Researcher: The target is a thioredoxin family protein from Alphaproteobacteria: MARKLTLGVLMLLTSFLANAAGAWAAELLMFDDPNCVWCRRWTAEIGPGYSRSPEGQQAPLRRIQIRDQSKAGVALARPINATPTFVLVEDGQEVGRIAGYAGKDFFYPMLEELLRKLPEPAPLPGPPLRSTMRLP

The starting nanobody, numbered sequentially, is: EVQLVESGGGLVQPGGSLRLSCTASGMIFRISYMGWYRQAPGNQRELAATILSSGKPLYADSVKGRFTISRDKNTVYLQMNSLKPEDTAVYYCHLVHDNPYGIQDEYWGQGTQVTVSS

Folding the sequences together gives this model.
């Protein structure tokens, strides 16, 4: 007789939440072509260090030849007409672009202006959730 | 719609000075950066100087120490000192701002000629 409901059973079920919310991926598309002098300059001056930079970890580089821009798999706000052109993309959608490569002193400051438009970057896997629930 | 109006170009002797200005008008929300590109005959357009939303100026190596960029509201200025024949170009104002939907838009001026004649 009498219903016996224990709150203890409810607390055990919360420990099974392992589903992480989807992480929004950002990437930096570099549209180039084989005869692009400033693309080669970017590759020499920025390229070796980009993937290790904070900016490069937040928005990994993907190179695309300008002739293949329709195959980029992203919604460009407008066609790419010159090389290099850098397009910051979040979740398949263009956030903004950097027209040309003006030199090493311009590249990271201008990229940082674009990166400020992104939501806070997804945390690295590892640190536990502050709450059990919602991660993303 | 945004419009850029440039002024201040002209003919000057080597070692002389010019001051360019560019005023942006229209529906301008948040300026990301505003500055000056230049294009000499037969060359690609290159960034000479820009000023970021933070107020930080950035310069090409070829103009550092000779050019000074500044911005007051929607007007950007380029003070060009110690001009050289190599500075001869059409100078284009460039504006990048965020529209209300979070997408960057960019605008270009029609250009102003700077000629440094030796």
């Amino acid at each position: 007789m009498a219903r016996k409901l224990t709150l203890g059973v409810l607390m055990l079920l919360t420990s099974f939440l392992a589903n992480a919310a989807g992480a929004w991926a950002a990437e930096l598309l570099m549209f180039d072509d084989p005869n692009c002098v400033w693309c080669r300059r970017w590759t020499a001056e920025i390229g070796p260090g980009y993937s290790r930079s904070p900016e490069g970890q937040q928005a990994p580089l993907r190179r695309i030849q300008i002739r293949d821009q329709s195959k980029a798999g992203v919604a460009l706000a407008r066609p790419i007409n010159a090389t290099p052109t850098f397009v910051l993309v979040e979740d398949g959608q263009e956030v903004g672009r950097i027209a040309g490569y003006a030199g090493k002193d311009f590249f990271y400051p201008m990229l940082e202006e674009l990166l400020r438009k992104l939501p806070e970057p997804a945390p690295l896997p590892g640190p536990p959730l502050r709450s059990t629930m919602r991660l993303p | 719609e945004v419009q850029l109006v440039e002024s201040g170009g002209g003919l000057v002797q080597p070692g002389g000075s010019l001051r360019l200005s560019c005023t942006a008008s229209g529906m301008i929300f948040r300026i990301s950066y505003m500055g000056w590109y230049r294009q000499a005959p037969g060359n690609q357009r290159e960034l000479a100087a820009t000023i970021l939303s933070s107020g930080k100026p950035l310069y090409a190596d070829s103009v550092k120490g000779r050019f000074t960029i500044s911005r007051d509201k929607n007007t950007v200025y380029l003070q060009m000192n110690s001009l050289k024949p190599e500075d001869t170009a059409v100078y284009y104002c460039h504006l990048v701002h965020d529209n209300p939907y979070g997408i960057q838009d960019e605008y270009w001026g029609q250009g102003t000629q700077v000629t440094v004649s030796s």

Modeller: All structures and binding changes here come from a model's predictions, not from measurements.

Researcher: The first trial is Leu52 to Trp in CDR2. The leucine rests against the target's helical Pro109 and Glu113.

Modeller: This is predicted to weaken binding greatly, so it is dropped. No reliable pose emerges; perhaps the bulky ring is hard to accommodate in this sequence.

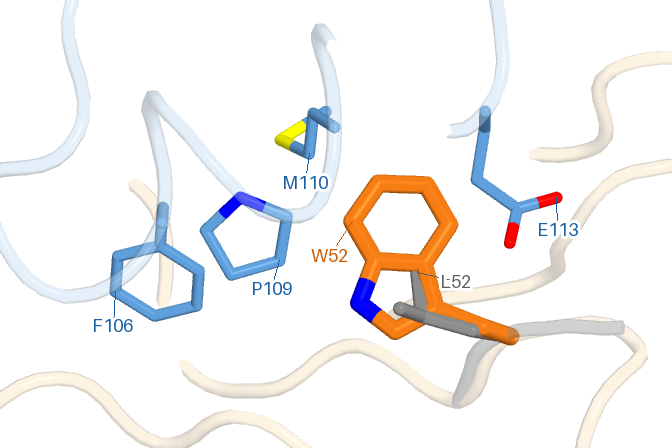
Leu52 to Trp, overlaid on the parent's pose near target Pro109 and Glu113, with the old side chain gray, the new orange and target residues blue. In every panel, a dashed line is a polar contact in that particular model; the discussion ignores those that don't recur across predictions.

Researcher: What about Tyr33 to Arg in CDR1, where the tyrosine contacts target Met110?

Modeller: That is predicted to improve binding and enters the parent sequence. Arginine keeps the Met110 contact and hydrogen-bonds to target Arg97's backbone, probably helped by its long stem and polar tip.

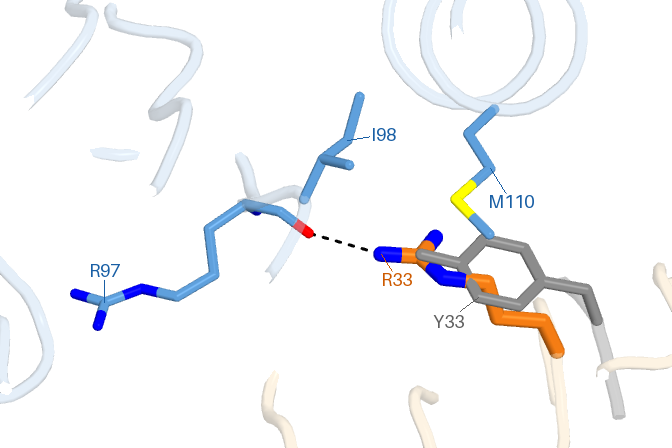
Tyr33 to Arg, with target Arg97 and Met110.

Researcher: And Tyr59 to His? This CDR2 tyrosine only grazes target Phe106.

Modeller: Predicted binding is essentially unchanged, and the parent stays. Histidine makes no lasting contact, suggesting a peripheral position.

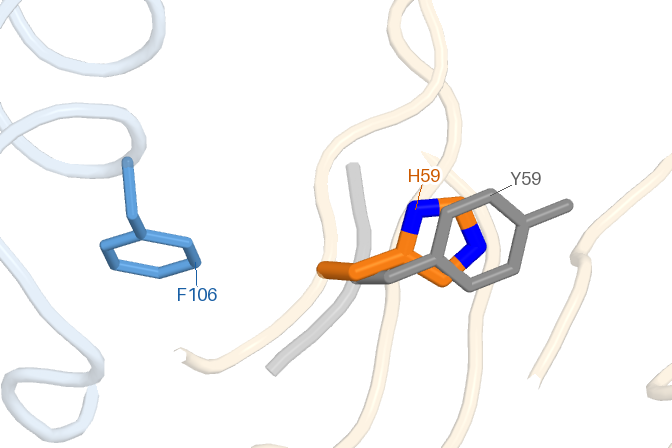
Tyr59 to His, with target Phe106.

Researcher: Next come Ser32 to Ile in CDR1 and, in CDR3, Asn99 to Thr, Gly102 to Arg and Ile103 to Leu. Asn99 has no steady partner. On the target, Ser32 brushes Glu113, Gly102 skims Val95 and Lys117, and Ile103 skims Gln93 through Val95.

Modeller: Together they are predicted to strengthen binding, and all carry forward. Ile32 meets target Glu113, while Thr99 forms a backbone hydrogen bond with target Lys117. Arg102 pairs with target Glu90 and touches Pro119; Leu103 nestles against target Ala77, Glu94 and Val95. Binder Arg33 also gains a salt bridge to Glu113. Closer packing and charge pairing may both help, but no mutation earns individual credit.

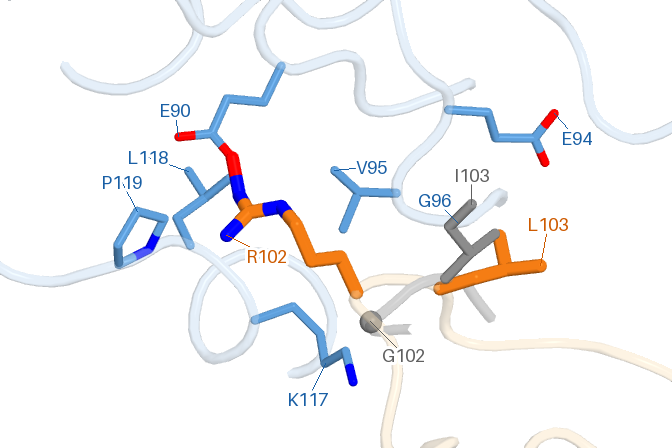
Ile103 to Leu and Gly102 to Arg, with target Glu90, Glu94, Val95 and Pro119.

Researcher: The binder's CDR3 Asp105 forms a salt bridge with target Arg78. What does Asp105 to Tyr do?

Modeller: It leaves predicted binding about level and isn't kept. Tyrosine finds no stable partner, but binder Gln104 gains hydrogen bonds to target Arg78 and Arg97, possibly offsetting the loss.

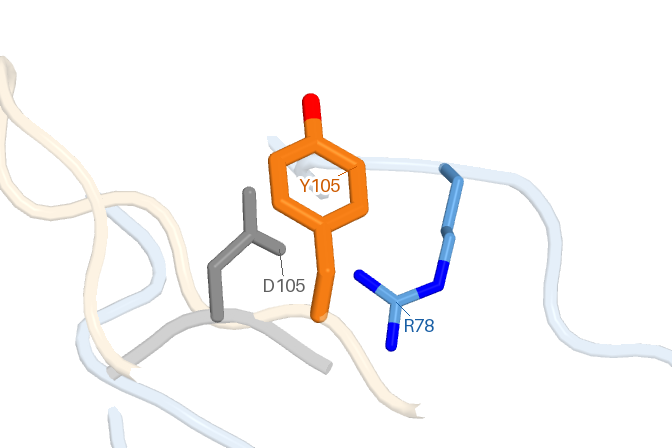
Binder Asp105 to Tyr, with target Arg78.

Researcher: Consider Arg33 to Pro, Thr99 to Gly, Leu103 to Asp and Asp105 to Lys. The originals engage, respectively, target Met110 and Glu113; Lys117; Ala77, Glu94 and Val95; and Arg78.

Modeller: The set is predicted to impair binding severely and is discarded, with no dependable pose. Proline removes a salt bridge, and binder Asp103 and Lys105 would face like charges, though the cause can't be isolated.

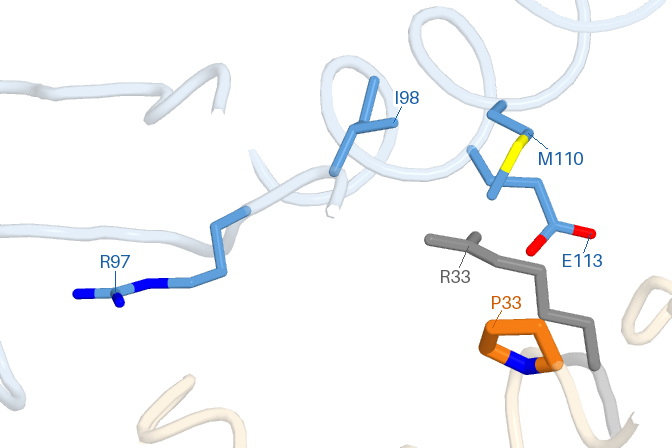
Arg33 to Pro, with target Met110 and Glu113.

Researcher: How about Gln104 to Asp? This CDR3 glutamine pairs backbones with target Val95, hydrogen-bonds to Glu113's backbone, and lies against Leu114 and Lys117.

Modeller: A steep weakening of binding is predicted, so glutamine stays. Aspartate trades those contacts for a salt bridge with target Arg78. A short, charged side chain probably suits the partly nonpolar site poorly.

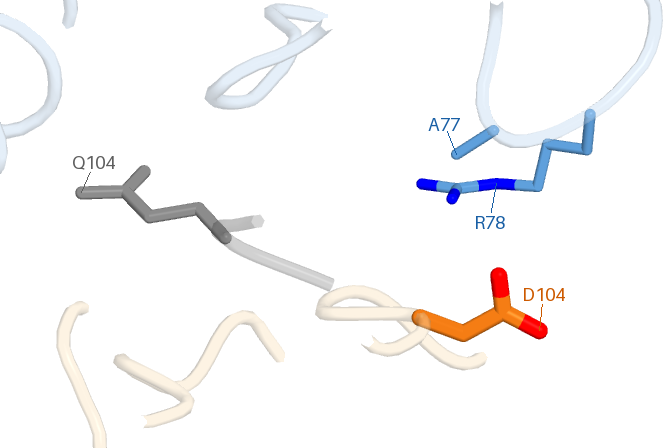
Gln104 to Asp, with the parent overlaid on the new pose near target Ala77 and Arg78.

Researcher: And Tyr101 to Leu, at a CDR3 position without steady target contact?

Modeller: No appreciable change in binding is predicted, and the parent stands. Leucine doesn't engage the target either, which likely explains the tolerance.

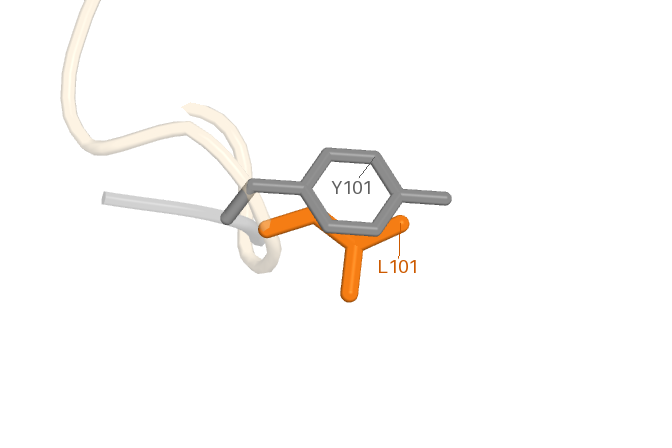
Tyr101 to Leu, with the parent overlaid on the new pose and no target residue close enough to draw.

Researcher: What happens with Leu52 to Trp in the current parent, where the leucine touches target Glu113?

Modeller: Here it is predicted to boost binding greatly, and it is adopted. The ring covers target Pro109 and Met110 and hydrogen-bonds to Glu113, while framework Gln44 gains contacts with target Cys36 and Val37. Given the first trial, the intervening mutations presumably support a pose that accommodates tryptophan, though which ones matter is unclear.

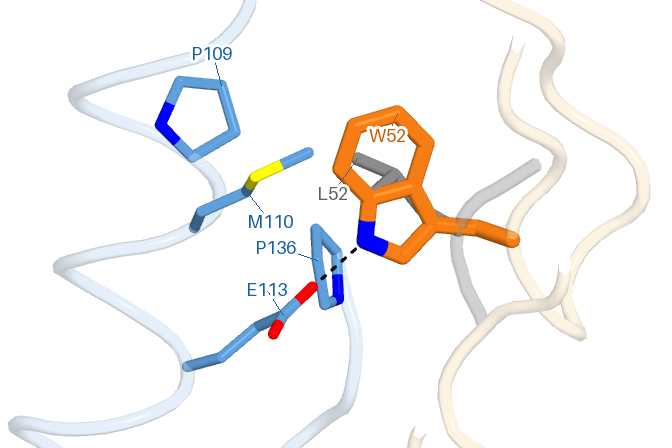
Leu52 to Trp, with target Pro109, Met110 and Glu113.

Researcher: Then Leu103 to Val, where leucine sits against target Ala77, Glu94 and Val95?

Modeller: That is predicted to diminish binding sharply, so leucine remains. Valine loses Ala77 and only skims the other two, apparently too short to fill the space.

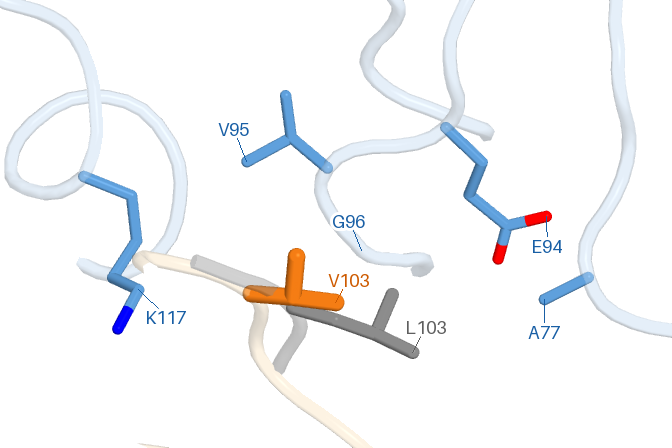
Leu103 to Val, with target Ala77, Glu94 and Val95.

Researcher: What of Gln104 to Leu? Glutamine now hydrogen-bonds to target Glu113, alongside its Val95, Leu114 and Lys117 contacts.

Modeller: Predicted binding holds about steady, and the parent is retained. Leucine preserves the backbone pairing with Val95 and packs against the other three, so the Glu113 hydrogen bond seems replaceable.

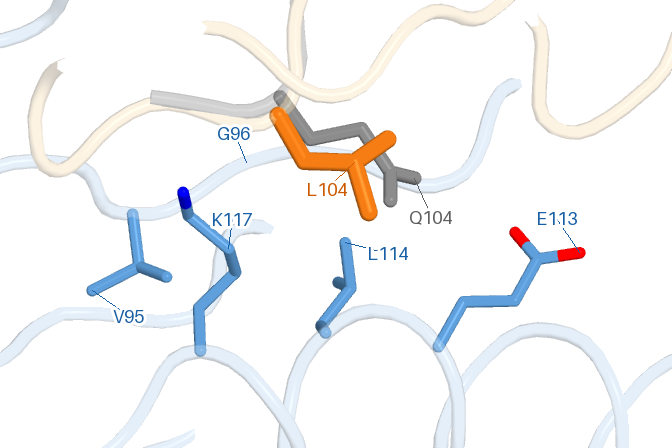
Gln104 to Leu, with target Val95, Glu113, Leu114 and Lys117.

Researcher: Take Arg30 to Ser, Trp52 to Leu, Asp98 to Glu and Gln104 to Trp. CDR1's Arg30 has no steady partner, CDR3's Asp98 pairs with target Lys117, and Trp52 and Gln104 both hydrogen-bond to target Glu113.

Modeller: This combination is predicted to weaken binding markedly and is set aside. Binder Glu98 keeps its salt bridge and Trp104 its Val95 pairing, but Leu52 misses target Pro109 and Met110, and binder Arg102 loses Glu90. Undoing the tryptophan at 52 plausibly contributes.

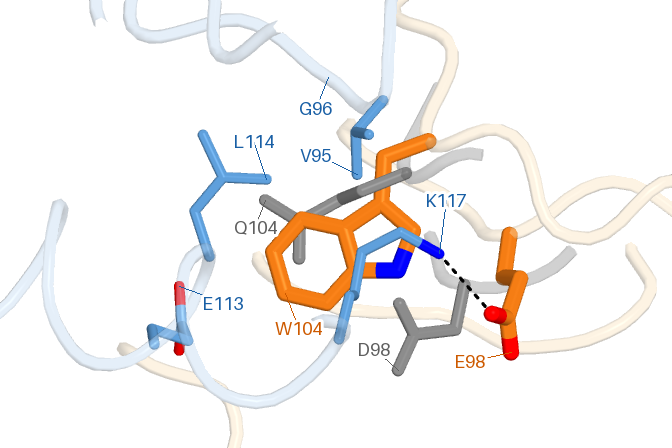
Gln104 to Trp and Asp98 to Glu, with target Val95, Leu114 and Lys117.

Researcher: And Ile32 to Ala, Trp52 to Leu, Asp98 to Glu and Thr99 to Asn? The first two contact target Glu113, Asp98 pairs with target Lys117, and Thr99 now just brushes it.

Modeller: Binding is predicted to diminish greatly, so none is kept. The Lys117 salt bridge survives, but Ala32 scarcely reaches Glu113, Leu52 touches only Glu113, and Asn99 lacks a partner. Thinner coverage of the helix is a likely factor.

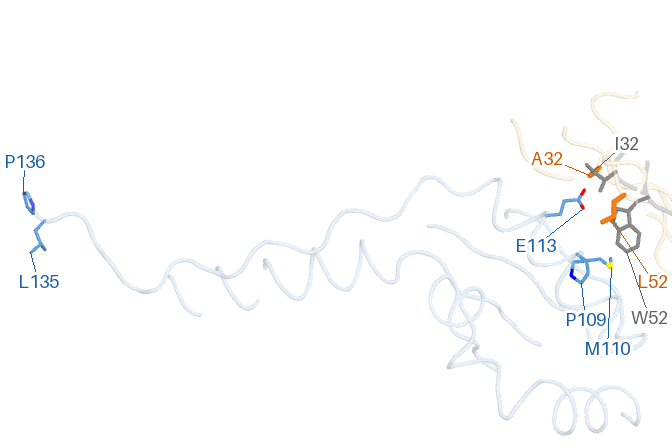
Trp52 to Leu and Ile32 to Ala, with target Pro109, Met110 and Glu113.

Researcher: How do Ile32 to Val, Leu58 to Phe, Asp105 to Trp and Glu106 to Asp fare? The originals meet target Glu113, Phe106, Arg78 and Arg97, respectively.

Modeller: They are predicted to impair binding heavily and aren't carried forward. Without a credible pose, contacts can't explain why.

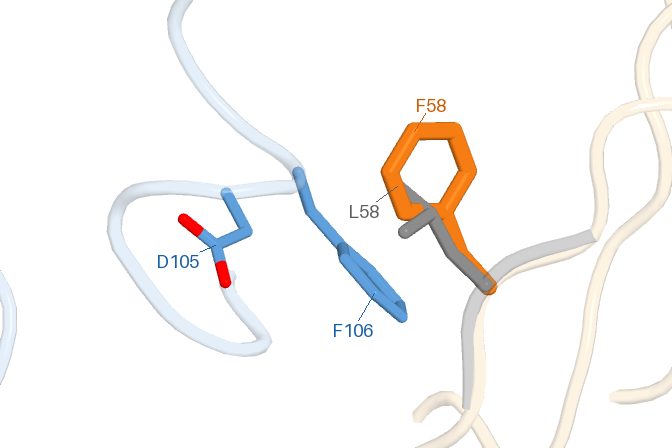
Leu58 to Phe, overlaid on the parent's pose near target Asp105 and Phe106.

Researcher: What about Gln104 to Phe, at the site bordered by target Val95, Glu113, Leu114 and Lys117?

Modeller: It is predicted to weaken binding substantially, leaving the parent in place. Phenylalanine's contacts resemble leucine's, so they don't explain the difference; a rigid ring may fit less comfortably.

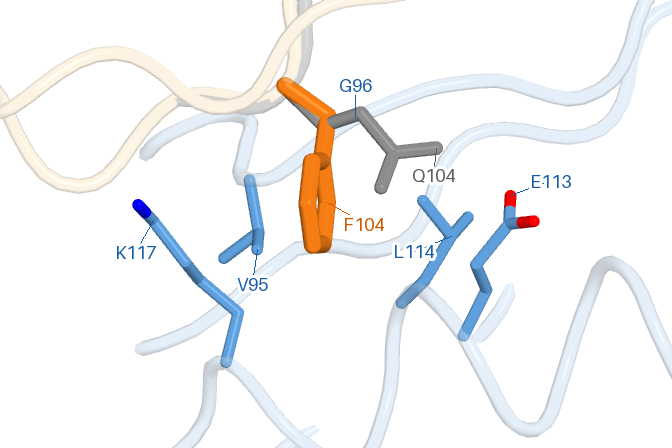
Gln104 to Phe, with target Val95, Glu113, Leu114 and Lys117.

Researcher: Which design is best overall?

Modeller: The one carrying Ile32, Arg33, Trp52, Thr99, Arg102 and Leu103, predicted to bind far more strongly than the start: EVQLVESGGGLVQPGGSLRLSCTASGMIFRIIRMGWYRQAPGNQRELAATIWSSGKPLYADSVKGRFTISRDKNTVYLQMNSLKPEDTAVYYCHLVHDTPYRLQDEYWGQGTQVTVSS

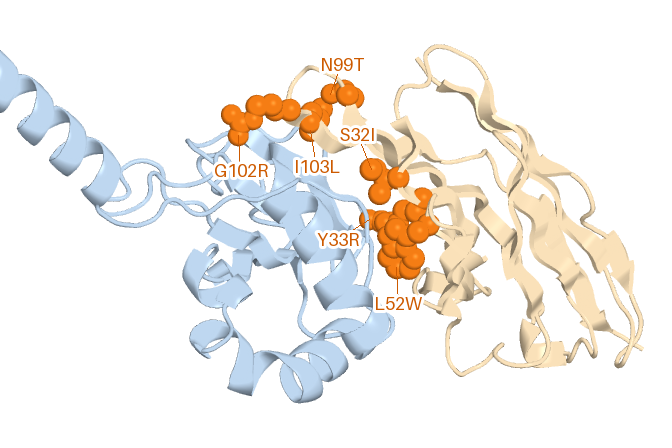
The final complex, with the target pale blue, the binder pale orange and changed side chains as orange spheres.

Researcher: So what does this target want?

Modeller: The predictions favor covering its Pro109, Met110 and Glu113 with binder Arg33 and Trp52, the tryptophan paying off only alongside the other retained mutations. Along the target strand at Val95, they favor leucine's reach at binder position 103 and a medium, uncharged glutamine or leucine at 104.

Less directly tested are binder Leu47 and Leu58 against target Phe106, and the salt bridges from Asp98 to target Lys117 and Arg102 to target Glu90. Binder positions 59, 101 and 105 each tolerate the single substitution tried. Avoid shortening 103, placing aspartate or phenylalanine at 104, or shrinking 52 once tryptophan fits.